# Mutational Analysis of a Computed Minibinder for a DUF1284 Domain-Containing Protein

The target was a DUF1284 domain-containing protein from Oscillospiraceae, possibly represented here by a single domain. The site poses a mixed chemical problem. Much of it is small and nonpolar, with Pro108, Ala109, Ala110 and Ala113 offering shallow surfaces that a binder can cover but hardly grip. Around them lie charged residues (Glu78, Lys79, Arg103, Glu129, Arg132), two serines (Ser82 and Ser107), and stretches of backbone open to hydrogen bonding. A binder must therefore combine close nonpolar contact with well-placed polar groups.

The binder was a minibinder of 78 residues, which met the target through three helices and their adjoining loops. All structures and outcomes below were computed with a predictive model; none was measured. Each design was compared with the best one so far, called the parent.

Target sequence: MSGPLPLRPHHALCLRFFVGKGYGDDFVSGMAAVQNRLREHPDGRVVLTGGADRVCARCPNNAGGVCASAEKSSRYDEKCLSAFGLSLGQILTWSELEKIAQRVVLSPAARAAVCSDCRWDSVCREQQEKIRASR

Starting binder sequence: SSSEYEREMRTIRKIMEAYMENYPKYSERLREMKRAGASYRERNEYLVKVARELAKEKGLEVTEPLLRATAIMMMMMN

Predicted starting complex, target first:
Amino acid sequence: MSGPLPLRPHHALCLRFFVGKGYGDDFVSGMAAVQNRLREHPDGRVVLTGGADRVCARCPNNAGGVCASAEKSSRYDEKCLSAFGLSLGQILTWSELEKIAQRVVLSPAARAAVCSDCRWDSVCREQQEKIRASR
Amino acid sequence: SSSEYEREMRTIRKIMEAYMENYPKYSERLREMKRAGASYRERNEYLVKVARELAKEKGLEVTEPLLRATAIMMMMMN
Repeated sequence: MSGPLPLRPHHALCLRFFVGKGYGDDFVSGMAAVQNRLREHPDGRVVLTGGADRVCARCPNNAGGVCASAEKSSRYDEKCLSAFGLSLGQILTWSELEKIAQRVVLSPAARAAVCSDCRWDSVCREQQEKIRASR
Repeated sequence: SSSEYEREMRTIRKIMEAYMENYPKYSERLREMKRAGASYRERNEYLVKVARELAKEKGLEVTEPLLRATAIMMMMMN
């Protein structure tokens, strides 16, 4: 098949908290499609990218492949890479990446260090607590 | 829960206090790295090492995610 699926680092984290909320119906459908693809192919490869990925394709902030709030989303990507201990261009299976992201998901302070000024912080914090309670 | 967040933050604050006690040393090293072309990622990995060393010196048991969270906070100060 084609090469690994491009995925922005902060989308790898946000997908762990996704419950059908977002900027609008097109974004929500795009996020769900990426989530379903990754679930169906846990050994599928992803490449960590700084550019727009398939989640970005349905985002209302996407201006022709470039995020309208690129500075802010790039900061989240940098923090996620730091929290994961990974680099742009790195290729992993989704299963491997999900395990790394799970360590952040299980730590309230680690998630907050990455996401506390995010528009969706309260939604993700609530989901984090549910995930932590269910482990 | 919020109590786990508070426990984690207390640990992070102890490391941050130790970091601030010698901040000019760390800040100068980061500036040198930046002048030498070190990426954000390389500078962050240096601060992960610093956070790990400070946690050890203070006798703190710290998970890798918390060390990395601490380094992110250190980067925000520089």

## 1. E8L and M76D

The first design carried two mutations. Glu8, on binder helix 1, hydrogen-bonded through its side chain to target Ser107 and to the backbone of Ala109, and lay against both residues. Met76, on helix 3, made only marginal contact with target Lys79.

Introduced into this binder, the pair was predicted to be a large setback for binding, and the parent was retained. The model gave no reliable placement for the variant, so its new contacts could not be read. Leucine cannot form side-chain hydrogen bonds, which may explain part of the loss, but this design did not separate E8L from M76D.

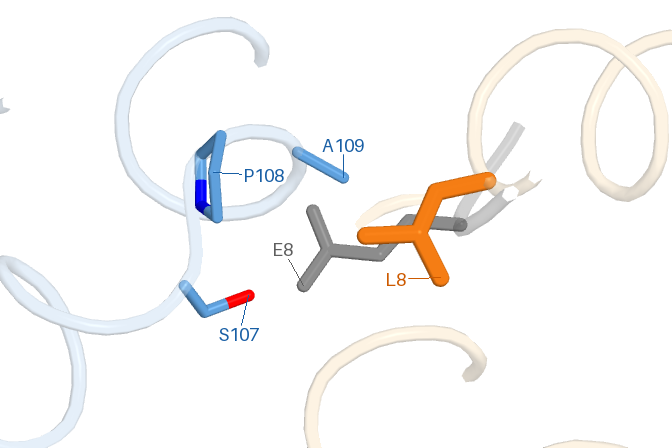
Close-up of E8L, with the old side chain in gray, the new one in orange and target residues Ser107, Pro108 and Ala109 in blue. In every panel, a dashed line is a polar contact in that particular model; a bond that most other predictions lack is treated as absent in the text.

## 2. Y40R and P65V

Tyr40, in a binder loop, lay against target Glu78. Pro65, on helix 3, rested on target Arg103. Both were replaced in the second design.

Per the model, the two mutations together probably enhanced recognition of the target, and both were carried into the new parent. Arg40 formed a salt bridge with Glu78, while Val65 kept its contact with Arg103 and added Val104. Arg41 lost its packing against Leu86. The likeliest reason was the pairing of opposite charges at Glu78, though the contribution of P65V could not be told apart from it.

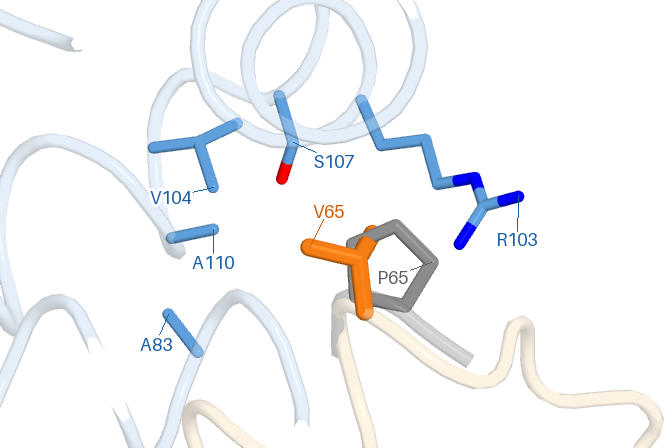
Close-up of P65V, with target residues Ala83, Arg103, Val104, Ser107 and Ala110.

## 3. R41N and A69G

Arg41, on helix 2, used its side chain to hydrogen-bond to the backbone of target Leu81 and Leu86. Ala69, on helix 3, sat against target Ala110. The mutations shortened the first side chain and removed the second.

On the matter of R41N with A69G, binding was predicted to suffer badly, and the parent stood. No dependable pose was obtained. Glycine makes a helix more flexible and offers no side chain to cover Ala110, which may have contributed; the share due to R41N remained open.

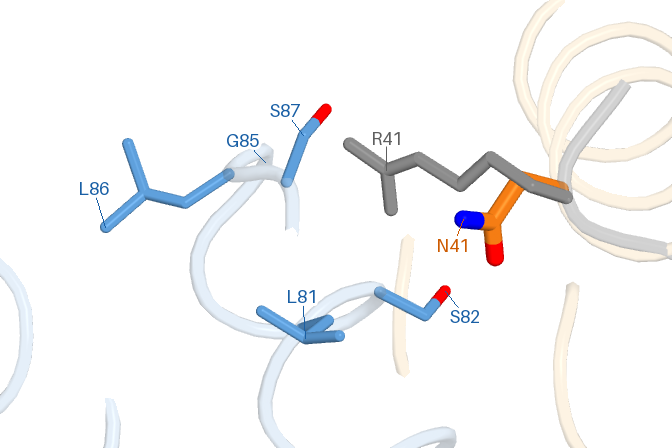
Close-up of R41N, laid onto the parent's pose, with target residues Leu81, Ser82, Gly85, Leu86 and Ser87.

## 4. L66T and R68M

Both mutations fell on helix 3. Leu66 only grazed target Ser107 and Ala109. Arg68 hydrogen-bonded through its side chain to the backbone of target Ser82 and lay against Ala83 and Gly85.

Introduced into this binder, the pair was a severe setback for predicted binding, and neither mutation was kept. The variant's interface could not be modelled with confidence. Methionine is uncharged and cannot replace arginine's hydrogen bond, a plausible cause, although L66T changed at the same time.

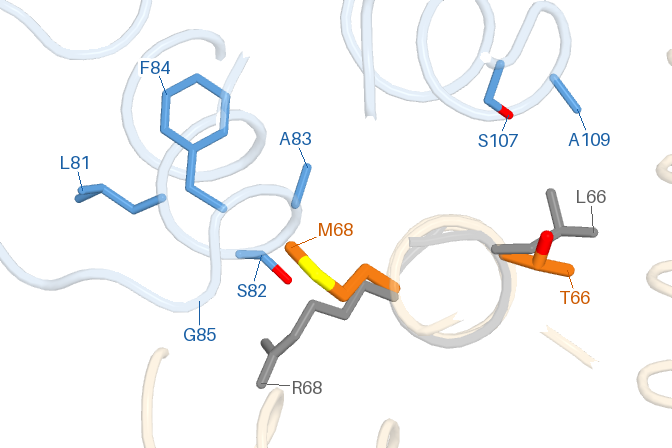
Close-up of R68M and L66T, laid onto the parent's pose, with target residues Leu81, Ser82, Ala83, Phe84, Gly85, Ser107 and Ala109.

## 5. I12Y and N44Q

Ile12, on helix 1, made slight contact with target Ala109. Asn44, on helix 2, hydrogen-bonded to target Ser82. The fifth design put a larger aromatic residue at the first position and a longer amide at the second.

Per the model, this combination probably impaired recognition of the target, and by a wide margin; the parent was unchanged. The new contacts were too uncertain to interpret. Tyrosine's greater size may have suited the surroundings of Ala109 poorly, but N44Q could equally have played a part.

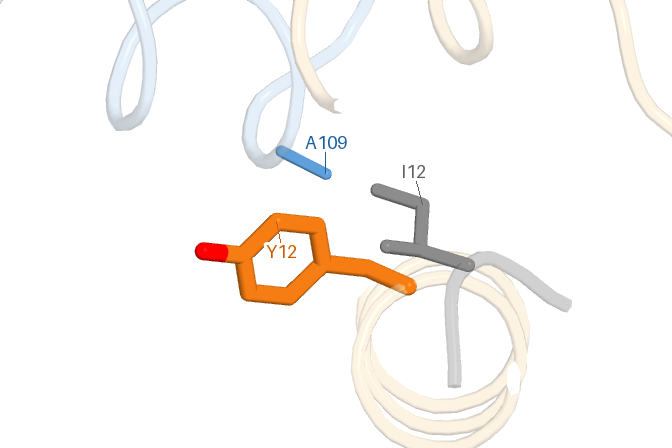
Close-up of I12Y, with target residue Ala109.

## 6. M9F

Met9, on helix 1, lay against target Ala109. The single mutation exchanged its flexible, nonpolar side chain for a rigid aromatic ring.

On the matter of M9F, binding was predicted to suffer heavily, and Met9 was retained. Again the model settled on no trustworthy arrangement. Since both residues are nonpolar, the likelier difficulty was the bulk and stiffness of the ring beside a small alanine. Here, with one mutation alone, the loss could be assigned to the position itself.

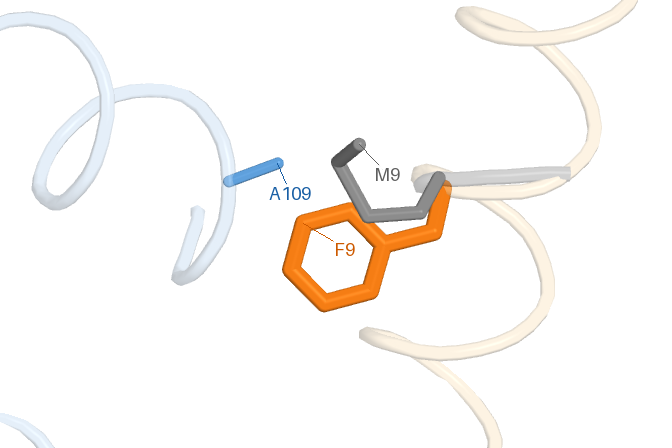
Close-up of M9F, laid onto the parent's pose, with target residue Ala109.

## 7. R41W and R68V

Two arginines were replaced with nonpolar residues. Arg41 still hydrogen-bonded to the backbone of target Leu81 and Leu86, and Arg68 to that of Ser82, with further contact to Ala83 and Gly85.

Introduced into this binder, the two mutations were a marked setback for binding in the prediction, so both arginines stayed. The pose was not resolved well enough to list contacts. Valine cannot supply the hydrogen bond that Arg68 made, which may account for some of the loss; the effect of R41W was not isolated.

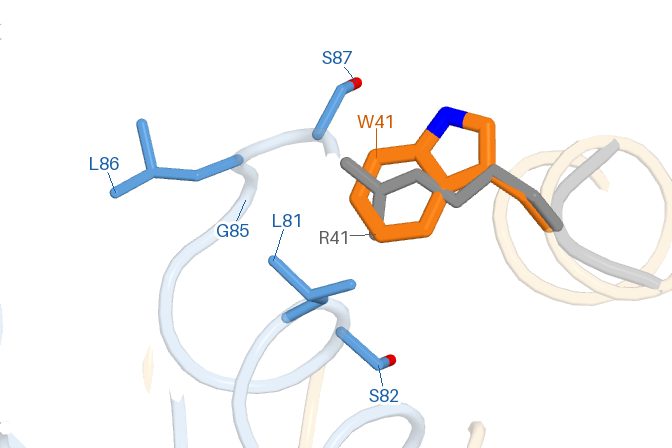
Close-up of R41W, laid onto the parent's pose, with target residues Leu81, Ser82, Gly85, Leu86 and Ser87.

## 8. R41Q and N44P

This design returned to helix 2. Arg41 had the same two backbone hydrogen bonds, to Leu81 and Leu86, and Asn44 had its hydrogen bond to Ser82. Glutamine and proline took their places.

Per the model, the pair probably enhanced recognition of the target, and both mutations passed into the new parent. Yet Gln41 only brushed Leu81, Ser87 and Leu88, and Pro44 made little contact with Ser82. Elsewhere, Met76 now rested on Lys79, while Ile72 lost its contact with Ser82. These contacts do not explain the gain, since several favorable interactions disappeared.

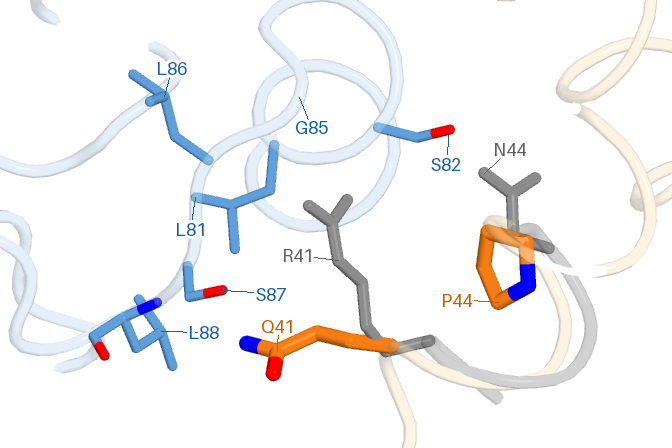
Close-up of R41Q and N44P, with target residues Leu81, Ser82, Gly85, Leu86, Ser87 and Leu88.

## 9. E8L

The mutation of Glu8 was now made alone. In the parent, this residue still hydrogen-bonded to Ser107 and to the backbone of Ala109 while lying against both.

On the matter of E8L, binding was predicted to suffer greatly, and Glu8 was kept. The model offered no firm pose for the variant. Because nothing else had changed, the loss belonged to this substitution, and the likely reason was the removal of a side chain able to hydrogen-bond where the target presents polar groups.

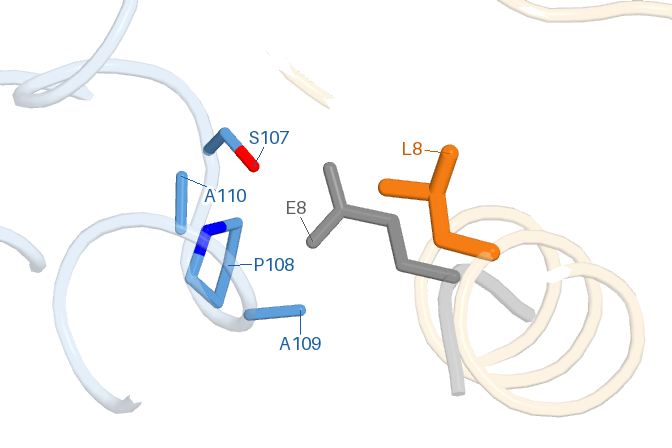
Close-up of E8L, laid onto the parent's pose, with target residues Ser107, Pro108, Ala109 and Ala110.

## 10. M76A

Met76, near the end of helix 3, lay against target Lys79 in the parent. The mutation cut it back to a methyl group.

Introduced into this binder, M76A was an improvement for predicted binding, and it was adopted in the new parent. Ala76 made no lasting contact with the target. The gain therefore did not come from a new interaction at this position, and the contacts leave its cause unexplained; they show only that the methionine's contact with Lys79 was dispensable.

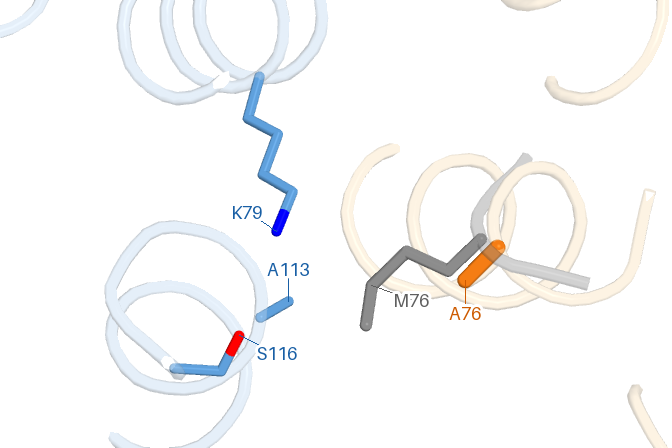
Close-up of M76A, with target residues Lys79, Ala113 and Ser116.

## 11. V65P and I72F

Val65 contacted target Arg103 and Val104, and Ile72 lay among Lys79, Ala83 and Ala113. Both are on helix 3. The first mutation restored the proline of the starting binder; the second introduced an aromatic ring.

Per the model, the two together probably impaired recognition of the target, with a large loss, and the parent was kept. No reliable contacts could be assigned. The ring of Phe72 may have been too bulky for a site lined by two alanines, but the return of proline at position 65 was a second possible cause.

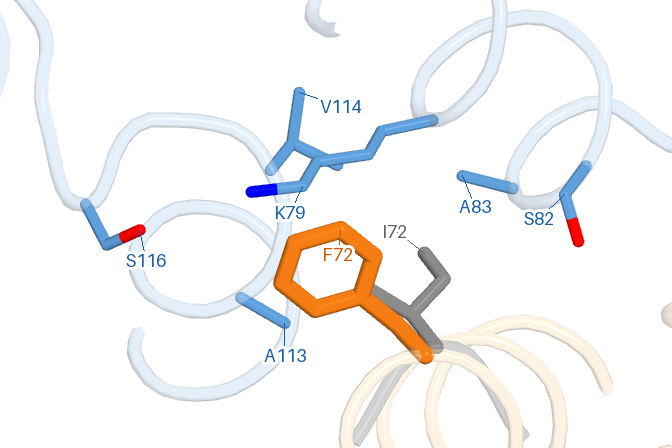
Close-up of I72F, laid onto the parent's pose, with target residues Lys79, Ser82, Ala83, Ala113, Val114 and Ser116.

## 12. E45M and I72M

Glu45, on helix 2, was only marginally in contact with target Gly85. Ile72 held its place against Lys79, Ala83 and Ala113. Methionine was introduced at both positions.

On the matter of E45M with I72M, binding was predicted to suffer strongly, and neither was carried forward. Met45 had no steady contact, whereas Met72 touched Lys79, Ser82, Ala83, Ala113 and Val114. Arg68 gained contact with Phe84 but lost its hydrogen bond to the backbone of Ser82, and Met9 moved off Ala109. The broader reach of Met72 may have been outweighed by these losses.

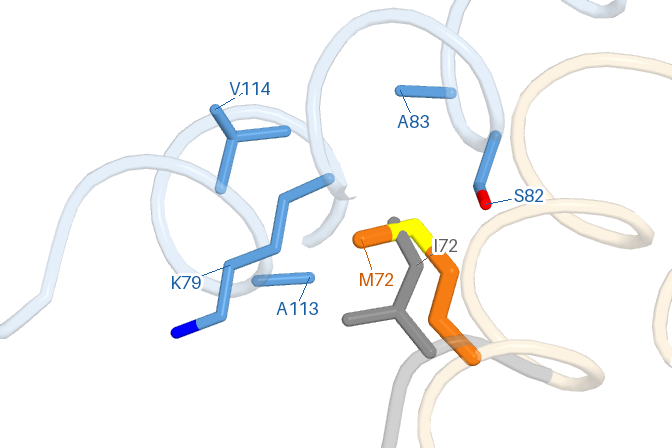
Close-up of I72M, with target residues Lys79, Ser82, Ala83, Ala113 and Val114.

## 13. E4Y and V65L

Glu4, on helix 1, lay against target Pro108 and Arg132. Val65 covered Arg103 and Val104. The mutations gave the first position an aromatic ring and the second a slightly larger nonpolar side chain.

Introduced into this binder, the pair was a plain setback for predicted binding, and the parent remained. Tyr4 kept both of its predecessor's contacts, Leu65 added Ala110, and Ile72 gained Ser82, but Met9 lost Ala109. One possible reason was the loss of Glu4's negative charge beside the positively charged Arg132; V65L was not tested separately.

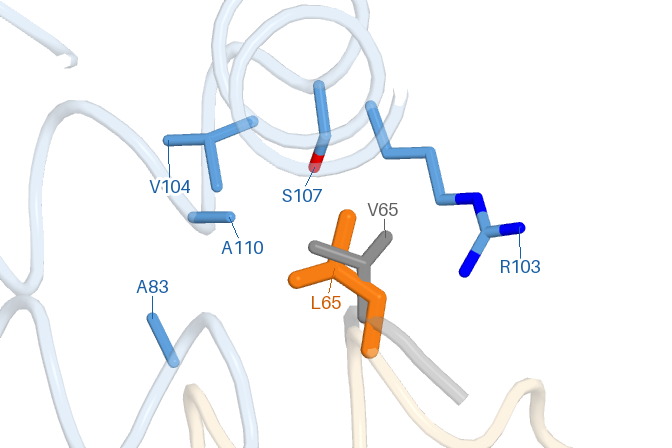
Close-up of V65L, with target residues Ala83, Arg103, Val104, Ser107 and Ala110.

## 14. Y23R and M77A

Tyr23, on helix 1, and Met77, on helix 3, had no steady contact with the target. The design replaced them with a charged residue and a small one, respectively.

Per the model, the two mutations probably enhanced recognition of the target, and both entered the new parent. Neither Arg23 nor Ala77 touched the target either. The interface contacts thus give no reason for the improvement, and the two contributions could not be divided.

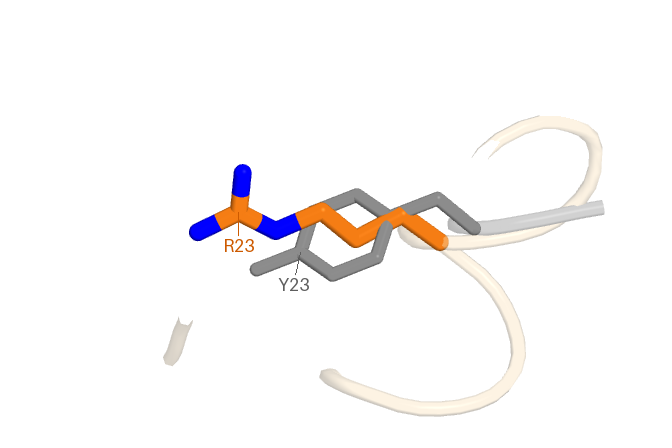
Close-up of Y23R, with no target residue near enough to be drawn.

## 15. S1T and R68N

Ser1, at the start of the binder, had slight contact with target Pro108, Glu129 and Arg132. Arg68 hydrogen-bonded to the backbone of Ser82 and lay against Ala83. Asparagine at position 68 was shorter and uncharged but still polar.

On the matter of S1T with R68N, binding was predicted to suffer severely, and the parent was kept. Thr1 grazed only Pro108 and Glu129. Asn68 hydrogen-bonded to the backbone of Ala83 instead of Ser82; Ile72 gained Ser82, and Met73 lost Ala113. Asparagine's shorter reach may explain the exchanged hydrogen bond, which apparently did not compensate.

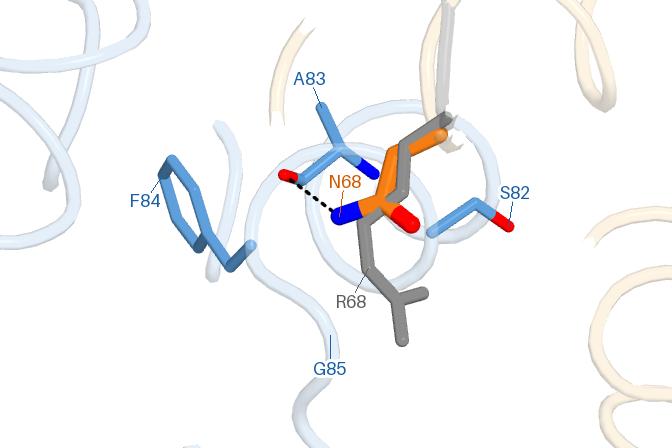
Close-up of R68N, with target residues Ser82, Ala83, Phe84 and Gly85.

## 16. S1A and R68W

The same two positions were altered again. Ser1 retained its slight contacts with Pro108, Glu129 and Arg132, and Arg68 its hydrogen bond to Ser82 and its contact with Ala83.

Introduced into this binder, S1A and R68W were together a large setback for predicted binding, and both were dropped. The variant's pose was too uncertain for contacts to be described. Tryptophan is bulky and lacks arginine's positive charge, so it was probably a poor substitute, with the caveat that S1A accompanied it.

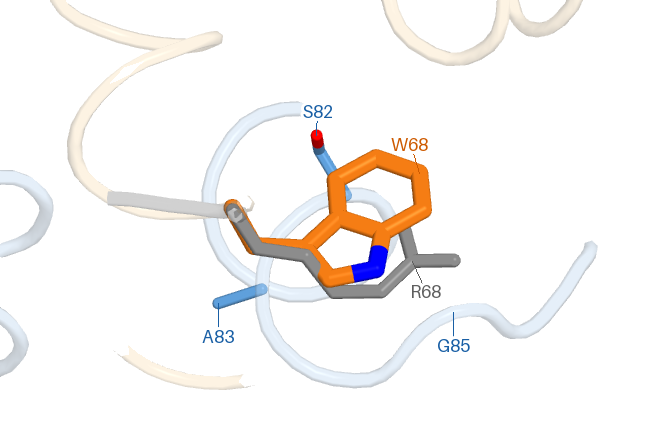
Close-up of R68W, laid onto the parent's pose, with target residues Ser82, Ala83 and Gly85.

## 17. Y5F and R40M

Tyr5, on helix 1, lay against target Pro108 and Ala109. Arg40, in its loop, formed the salt bridge with Glu78. The mutations removed a hydroxyl group from one and the charge from the other.

Per the model, this pair probably impaired recognition of the target, again by a wide margin, and the parent was unchanged. No credible set of new contacts emerged. Methionine cannot form a salt bridge with Glu78, a likely contributor, while the importance of the Tyr5 hydroxyl remained unresolved.

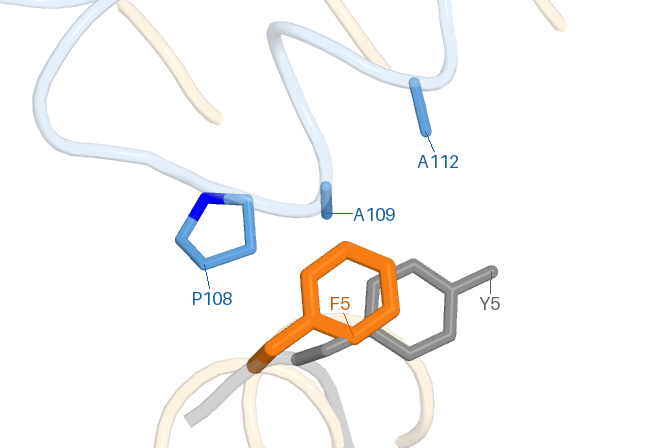
Close-up of Y5F, laid onto the parent's pose, with target residues Pro108, Ala109 and Ala112.

## 18. Q41L and L66G

Gln41, on helix 2, lay against target Ser87. Leu66, on helix 3, had its marginal contact with Ser107 and Ala109. Leucine replaced the first and glycine the second.

On the matter of Q41L with L66G, binding was predicted to suffer substantially, and neither mutation was accepted. The interface was not confidently modelled. Glycine removed a nonpolar side chain and probably loosened the helix, which may have mattered more than the faint contact of Leu66 suggests; Q41L was not isolated.

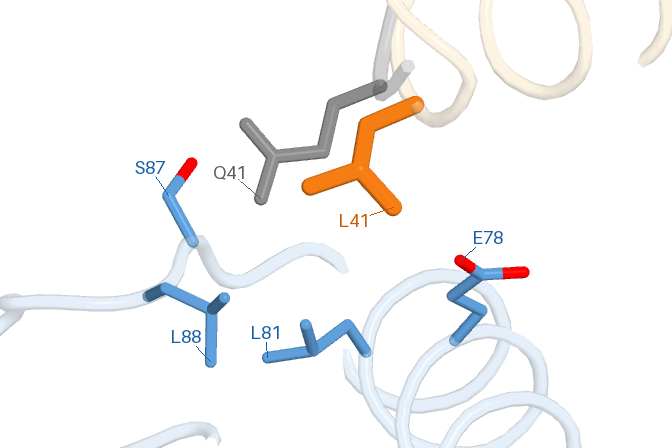
Close-up of Q41L, with target residues Glu78, Leu81, Ser87 and Leu88.

## The Final Design

The best design overall was the parent established by Y23R and M77A. It also carried Y40R, P65V, R41Q, N44P and M76A, and was predicted to bind far better than the starting binder, through a confidently modelled interface.

Final binder sequence: SSSEYEREMRTIRKIMEAYMENRPKYSERLREMKRAGASRQERPEYLVKVARELAKEKGLEVTEVLLRATAIMMMAAN

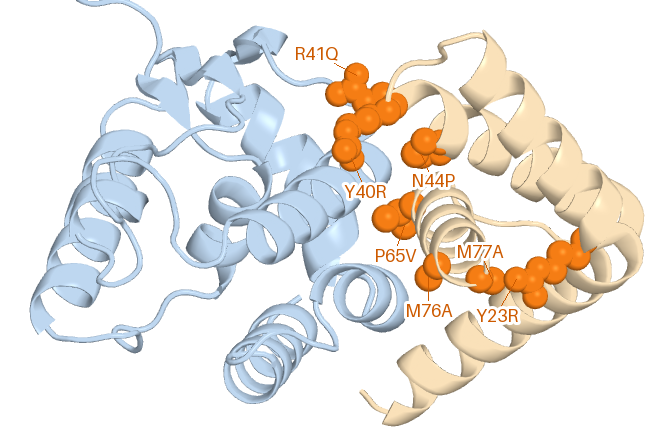
The whole final complex, with the target in pale blue, the binder in pale orange and the side chains that differ from the start as orange spheres.

## What This Target Wants from a Binder

The predictions favored a binder that covers the target's small nonpolar surface without crowding it, and that places polar groups precisely at the edges. On helix 1, position 8 called for glutamate, which hydrogen-bonds to Ser107 and the backbone of Ala109; leucine failed there even alone. Position 9 favored methionine over phenylalanine against Ala109. Tyr5 and Glu4 completed this face, although their replacements were tested only in pairs.

On helix 3, Arg68 was the most consistently supported residue. Methionine, valine, asparagine and tryptophan all accompanied large predicted losses, each with a second mutation, which points to a long, charged side chain that hydrogen-bonds to the backbone of Ser82. Isoleucine at position 72 was preferred to phenylalanine or methionine, and valine at 65 appeared in the best design, again with doubt because other residues changed alongside. Ala69 and Leu66 are best left alone on present evidence.

In the loop, arginine at position 40 suited Glu78 through opposite charge. Helix 2 was less clear: glutamine at 41 and proline at 44 were favored together, though they gave up hydrogen bonds.

The predictions advise against aromatic bulk beside the alanines, against nonpolar replacements for Glu8, and against counting contacts as a guide, since Met72 gained several in a design that fared much worse. Trimming Met76, and changing positions 23 and 77 away from the interface, was predicted to help for reasons the contacts do not reveal.